The target was a Thermosulfurimonas transcription factor of the ArsR/SmtB metalloregulator family. Its site was a mostly helical, leucine-rich surface with charged edges, formed by the N-terminal region and a later stretch of the chain.

Target sequence: MKRLTRRFKALGDGTRLSLLVLLSERPCCVCELAAALNLSQPTVTRHLQKLSDAGFVSAERHGFFQIYRLAPEDEEARRLLALTFEALKDDPAAEALREKLRRLEVGPPFLRKEVCGPCTGPEEKTLAEKEG

Starting 84-residue minibinder: QNFSPFSEKTIKKLMAALVLFFAAAKMGFPSDDETKKKVRKMASKLSDEELDKMMEVMEDDDDDGGEEIEKIGREMLKKALEAQ

Modelled complex:
């Protein structure tokens, strides 16, 4: 009961939903997630910690990188993720996030090599610039 | 400042669908694709007031919110079933 409520609260935030959509594509380091969302790394880490505490993601250190991945810890978490992704599968904002990650060229190449075919070299850093 | 590409309405409707789905499971409805479709349809028809009330409980610190969220899920599901 309390666990399920904490899981609902973890999923009820647009930034955390964005992180989950990105991680549904592949494991990512914090730098990739921050670049994809145009957020600071400390901000992304704070949200990832909330998702980890709710049992949706886990982190593993690989060299200098902190690599996050989907890691539902039980069947309830697994079902919540599945329902969330099904609800967002046709959402244009979710698809835009997936495309942005696929074109992103920051972070360790070994995370990108899991797709079939050779990795494209880094596209020039697109402007995540944006400023108001 | 909103750094999310998802609208608040999208988030609210997703949360309503999750709450309704788990309320349905507790009431003995099967967890199949037909139930998922019904629950998403029910969630899409909720009023802004109902969505906002649910979200207020979700934003409270987590100690006592679980019982209220389950109560809200049961009430929403019961109301939606009566409207069919």
């Amino acid at each position: 009961m309390k666990r399920l409520t904490r899981r609902f609260k973890a999923l009820g935030d647009g930034t955390r939903l964005s992180l989950l959509v990105l991680l549904s594509e592949r494991p990512c380091c914090v730098c990739e997630l921050a670049a994809a969302l145009n957020l600071s790394q400390p901000t992304v880490t704070r949200h990832l910690q909330k998702l980890s505490d709710a049992g949706f993601v886990s982190a593993e250190r690989h060299g200098f990188f902190q690599i996050y991945r989907l890691a539902p810890e039980d069947e309830e978490a697994r079902r919540l993720l599945a329902l969330t992704f099904e609800a967002l599968k046709d959402d244009p904002a979710a698809e835009a996030l997936r495309e942005k990650l696929r074109r992103l060229e920051v972070g360790p190449p070994f995370l990108r090599k899991e797709v079939c075919g050779p990795c494209t070299g880094p596209e020039e850093k697109t402007l995540a610039e944006k400023e108001g | 400042q909103n750094f999310s590409p998802f609208s608040e309405k999208t988030i609210k409707k997703l949360m309503a669908a999750l709450v309704l789905f788990f309320a349905a499971a507790k009431m003995g409805f099967p967890s199949d694709d037909e139930t998922k479709k019904k629950v998403r349809k029910m969630a899409s028809k909720l009023s802004d007031e109902e969505l906002d009330k649910m979200m207020e409980v979700m934003e409270d610190d987590d100690d006592d919110g679980g019982e209220e969220i389950e109560k809200i899920g049961r009430e929403m599901l019961k109301k939606a079933l009566e409207a069919q």

All structures and outcomes here were computed, not measured. Each candidate was compared with the parent sequence, the best design at that point, and all mutations were in the binder.

The first candidate, M58I, changed a helix 3 methionine that lay against target F8. The mutation gave a greatly improved predicted affinity and was carried forward. I58 touched target F8 and K9, while binder E59 gained a backbone hydrogen bond to target K9 and binder D61 met target T5. The stiffer, branched side chain may have seated this segment better.

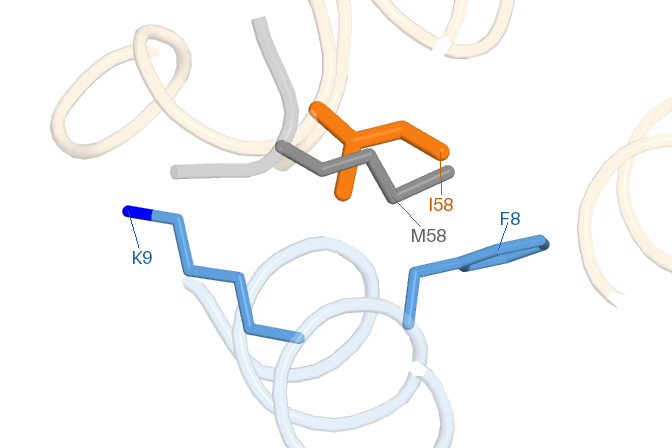
M58I beside target F8 and K9, with the old side chain gray, the new one orange and target residues blue. Here and below, any dashes link polar atoms that lie close in one sampled model; the discussion ignores those that don't recur across predictions.

I11V/G65D altered a helix 1 isoleucine contacting target G12, G14 and L17, and a loop glycine grazing the target's N-terminus. Predicted affinity stayed about the same, so the parent sequence stood. V11 retained target G12 and L17, and D65 remained peripheral. Binder F6 picked up target G14, perhaps compensating for the smaller valine.

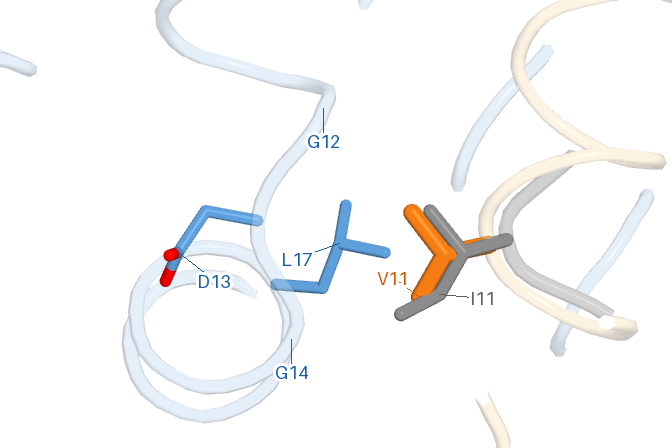
I11V with target G12, D13, G14 and L17.

In F3Y/L18I, the original loop phenylalanine only brushed target T15, whereas the helix 1 leucine nestled among target F8, L11, L80 and L83. With these swapped in, the binder ended up weaker in prediction. Y3 stayed marginal and I18 lost target L11, suggesting that leucine's shape fitted this hydrophobic patch better, though neither mutation was tested alone.

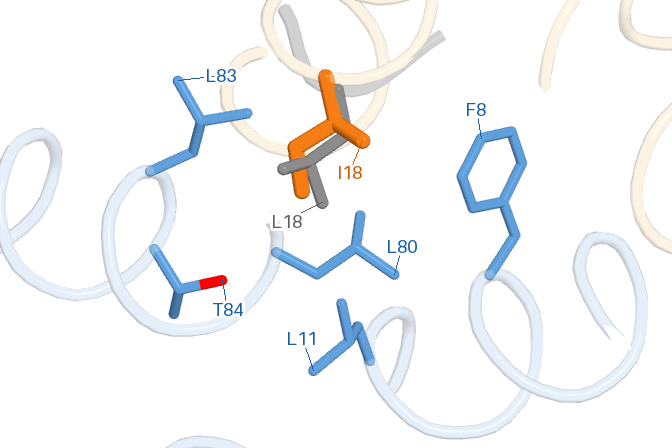
L18I among target F8, L11, L80 and L83.

D61H/G65E replaced the peripheral glycine and a loop aspartate that touched target T5 and made a backbone hydrogen bond to target K9. The variant was modelled as roughly equivalent to the parent sequence and was not adopted. H61 lost target T5 but kept the backbone bond, which probably did not require aspartate. E65 made little contact.

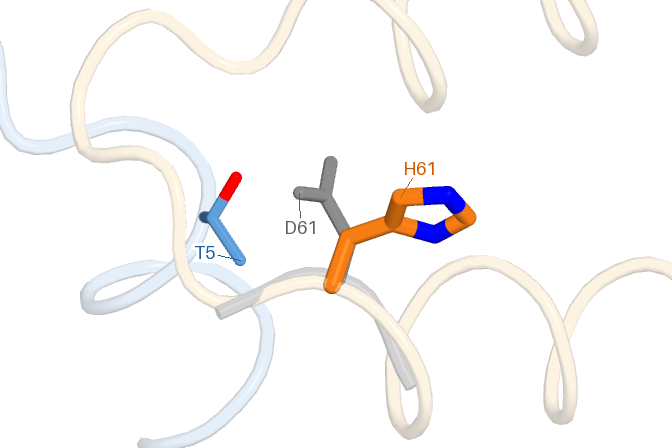
D61H next to target T5.

I11Y/D61T revisited the isoleucine on target G12, G14 and L17 and the aspartate beside target T5 and K9. Together they gave a severely compromised computed affinity. T61 preserved its contacts, but Y11 lost target L17, and binder I58 and E59 lost their hold around target F8 and K9. Tyrosine may have been too bulky so near the target backbone.

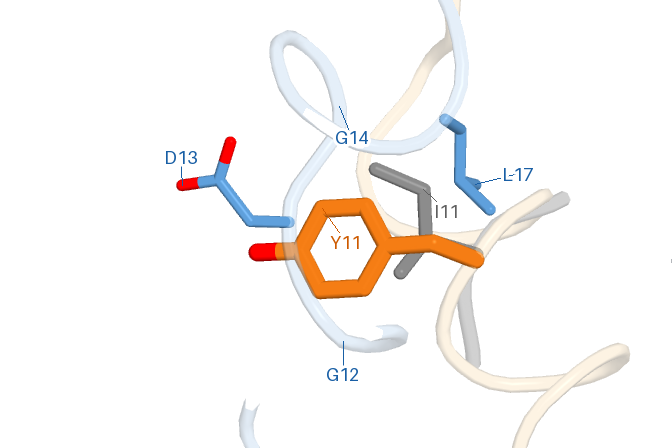
I11Y with target G12, G14 and L17.

S4G/A25V changed a loop serine resting on target G14 and a helix 1 alanine with no steady contact. Predicted affinity went up, and both mutations entered the parent sequence. The new residues scarcely touched the target, but binder N2 gained hydrogen bonds to the target's G14 backbone and T15. Glycine's flexibility possibly let the loop settle there, although valine may also have contributed.

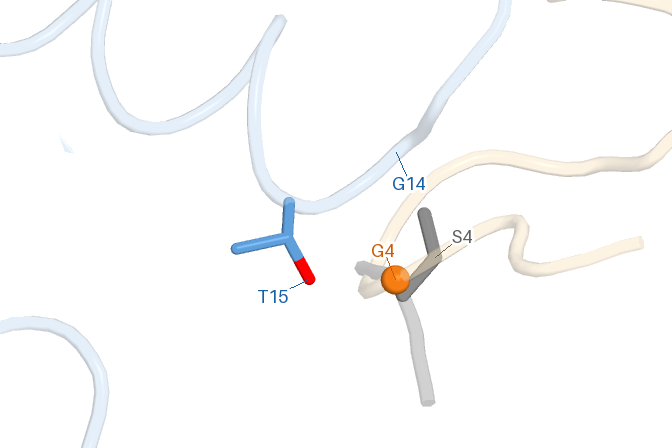
S4G near target G14 and T15.

F6K/K36R replaced a loop phenylalanine surrounded by target L17, S18, L88, D91, A93 and A94, and a helix 2 lysine lying on target L83. The binder ended up with far weaker predicted binding. R36 held the same contact, but K6 merely skimmed target G14. A charged side chain was probably a poor substitute for the ring in this largely nonpolar pocket.

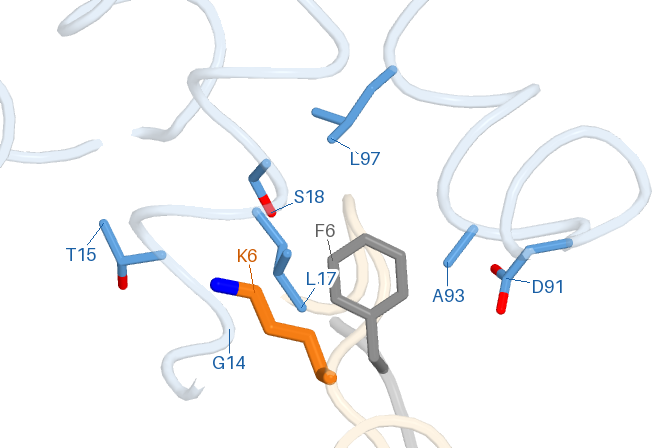
F6K with target G14, L17, S18, D91 and A93.

V39I/G65W involved residues with only glancing contacts, the helix 2 valine with target L83 and the glycine with target K2 and L4. This candidate behaved in the model as a badly compromised binder. I39 made no steady contact, while W65 pressed onto target T5, F8 and K9, and binder E59 lost its backbone bond. The indole may have displaced neighboring interactions.

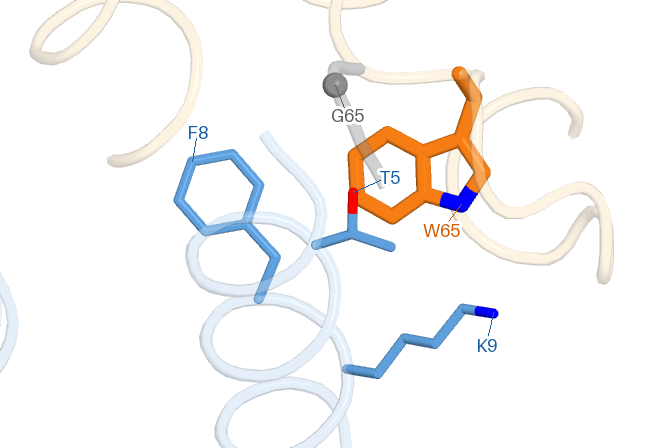
G65W with target T5, F8 and K9, the old binder overlaid on the new pose.

D61K/D64W exchanged loop aspartates: D61 sat by target T5 and K9, while D64 had backbone bonds to target L4 and T5 and a salt bridge to target R6. Introducing the pair compromised the expected affinity. K61 hardly reached target K9, and W64 lay on target K2 instead. Removing negative charge likely suited this basic stretch poorly.

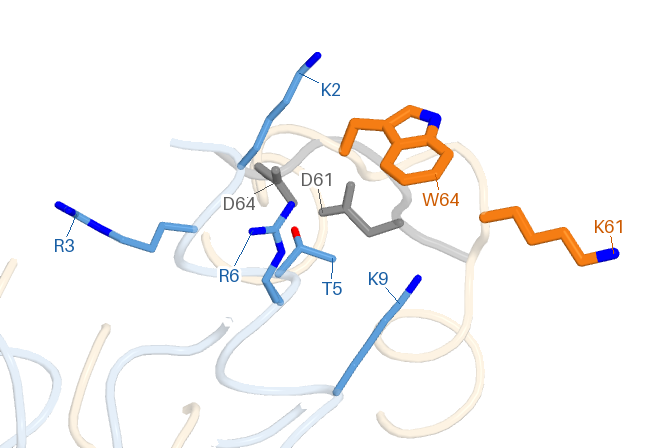
D61K and D64W with target K2, T5, R6 and K9.

P5W/D63Y changed a loop proline on target A93 and an aspartate with a backbone bond to target T5. Predicted affinity went down. W5 reached target L97 and K100, but Y63 only grazed target T5, and binder N2 and E59 lost their hydrogen bonds. The new packing apparently did not repay those losses.

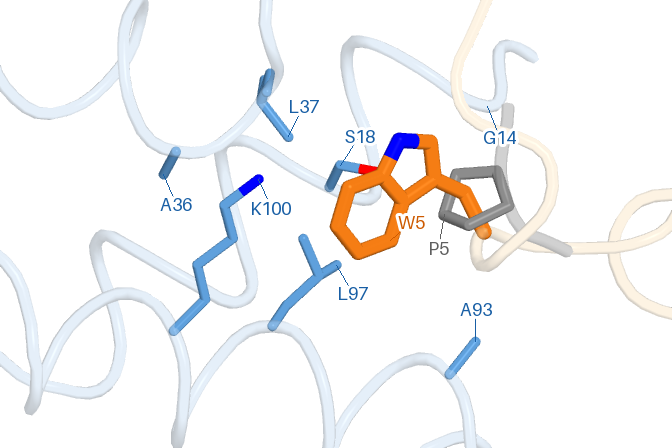
P5W with target A93, L97 and K100.

F6W/L14F enlarged the phenylalanine in the pocket by target L17 and L88, and a helix 1 leucine touching target L17 and T84. The swaps left a weaker predicted binder. W6 stayed in the pocket and hydrogen-bonded to target D91, and F14 added target L11 and A87. However, binder N2 lost its hydrogen bonds and binder I11 left target L17, suggesting crowding.

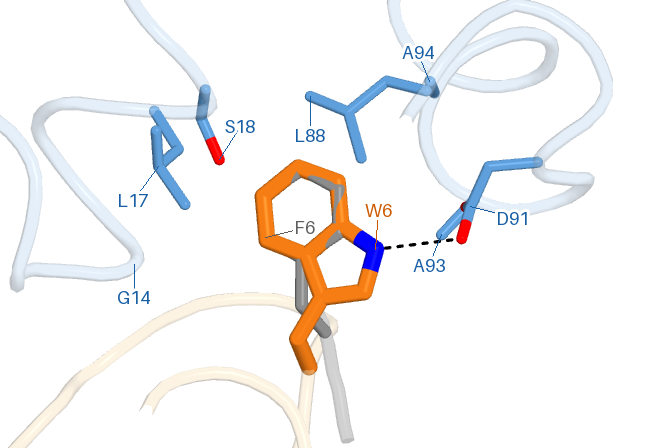
F6W among target L17, S18, L88, D91 and A94.

L14I/G66Y altered that same leucine on target L17 and T84, and a loop glycine with a backbone bond to target T5. The variant was computed to be a much poorer binder. I14 shifted to target A87 and L88, while Y66 kept the bond and added target M1 and L4. Contacts with target E76, R79 and K9 were lost elsewhere, so either mutation may have shifted the binder.

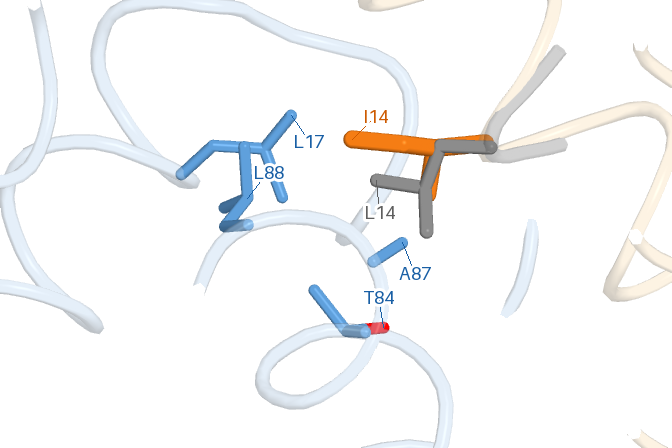
L14I with target L17, T84, A87 and L88.

N2Y/V25D replaced the asparagine engaging target D13, G14 and T15, and the valine just reaching target R79. These mutations gave a reduced modelled affinity. D25 formed a salt bridge with target R79, but Y2 had no stable contact. Losing the asparagine's hydrogen bonds plausibly outweighed the new charge pair.

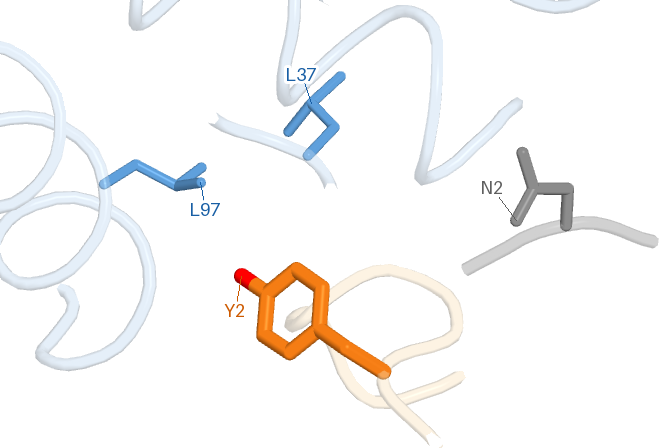
N2Y with target L37 and L97, the old binder overlaid on the new pose.

G4T/K36Y changed the glycine brushing target G14 and the lysine on target L83. Predicted affinity was essentially unchanged, and the parent sequence was retained. T4 grazed target A93, while Y36 contacted target L83 and E86 and hydrogen-bonded to the former's backbone. Binder N2 lost its hydrogen bonds, so gains and losses may have cancelled.

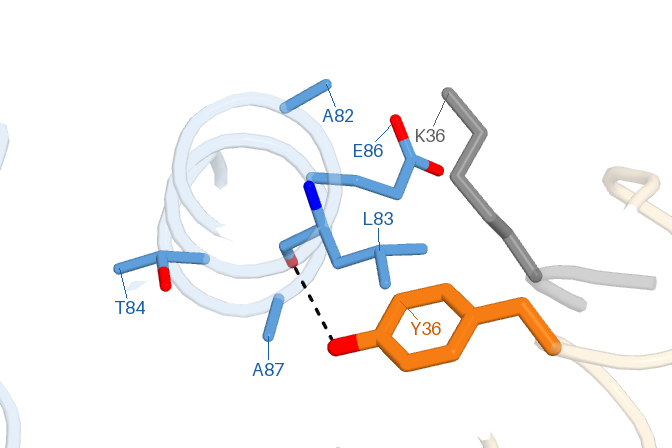
K36Y with target L83, E86 and A87.

I58E/G65V replaced the isoleucine against target F8 and the glycine near target K2 and L4. The binder ended up far weaker by prediction. E58 left target F8, V65 made only faint contact, and binder E59, D61 and D63 lost backbone bonds. A carboxylate probably suited the aromatic surface poorly, and valine may also have strained the loop.

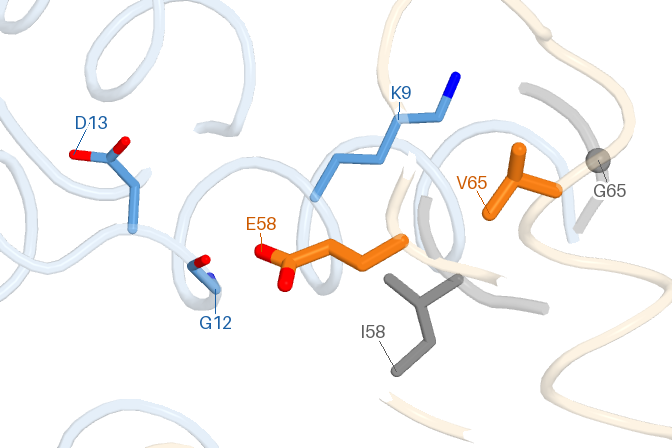
I58E and G65V with target K9, G12 and D13, the old binder overlaid on the new pose.

F22H/D61S changed a helix 1 phenylalanine touching target L4, F8 and E76, and the aspartate by target T5 and K9. This candidate behaved as an improved binder in the model and became the parent sequence. H22 kept target L4 and E76, and S61 preserved the aspartate's contacts. The loop traded backbone bonds, with binder D62 now bonding to target T5 and binder D63 to target R6. Either that rearrangement or a more polar ring beside the target glutamate could explain the gain.

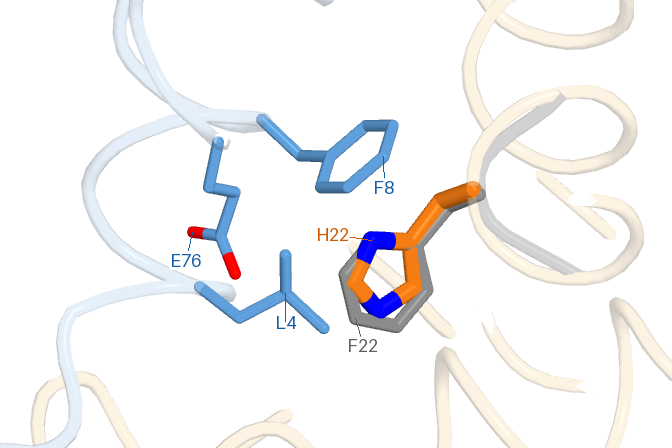
F22H with target L4, F8 and E76.

The best design overall was S4G/F22H/A25V/M58I/D61S, predicted to bind far better than the start, with a confidently modelled interface.

Final sequence: QNFGPFSEKTIKKLMAALVLFHAAVKMGFPSDDETKKKVRKMASKLSDEELDKMMEVIEDSDDDGGEEIEKIGREMLKKALEAQ

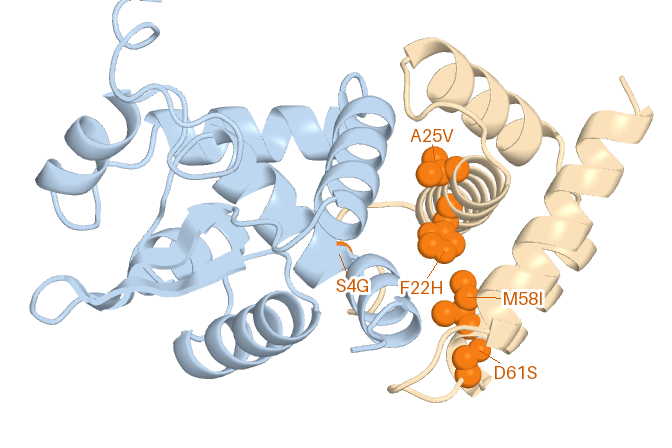
The final complex, with the target pale blue, the binder pale orange and side chains differing from the start as orange spheres.

The predictions favored a closely fitted hydrophobic core: binder F6 in the pocket by target L17 and L88, aliphatic binder I11, L14, M15 and L18 across target F8 and the nearby leucines, and isoleucine at binder position 58 against target F8. Only M58I was tested alone, so the other preferences remained inferences.

Around that core, they favored binder N2 bonded to the target G14 backbone, binder G4 together with V25, H22 together with S61, and an acidic binder loop facing target T5, R6 and K9. Binder position 65 tolerated glycine or an acidic residue. The mutations to avoid, judging from the paired candidates, were charge at binder positions 6 or 58, larger aromatics or altered branching in place of binder F6, L14 or L18, tyrosine at 11, and bulky hydrophobic or basic residues that disturbed the loops' hydrogen bonds.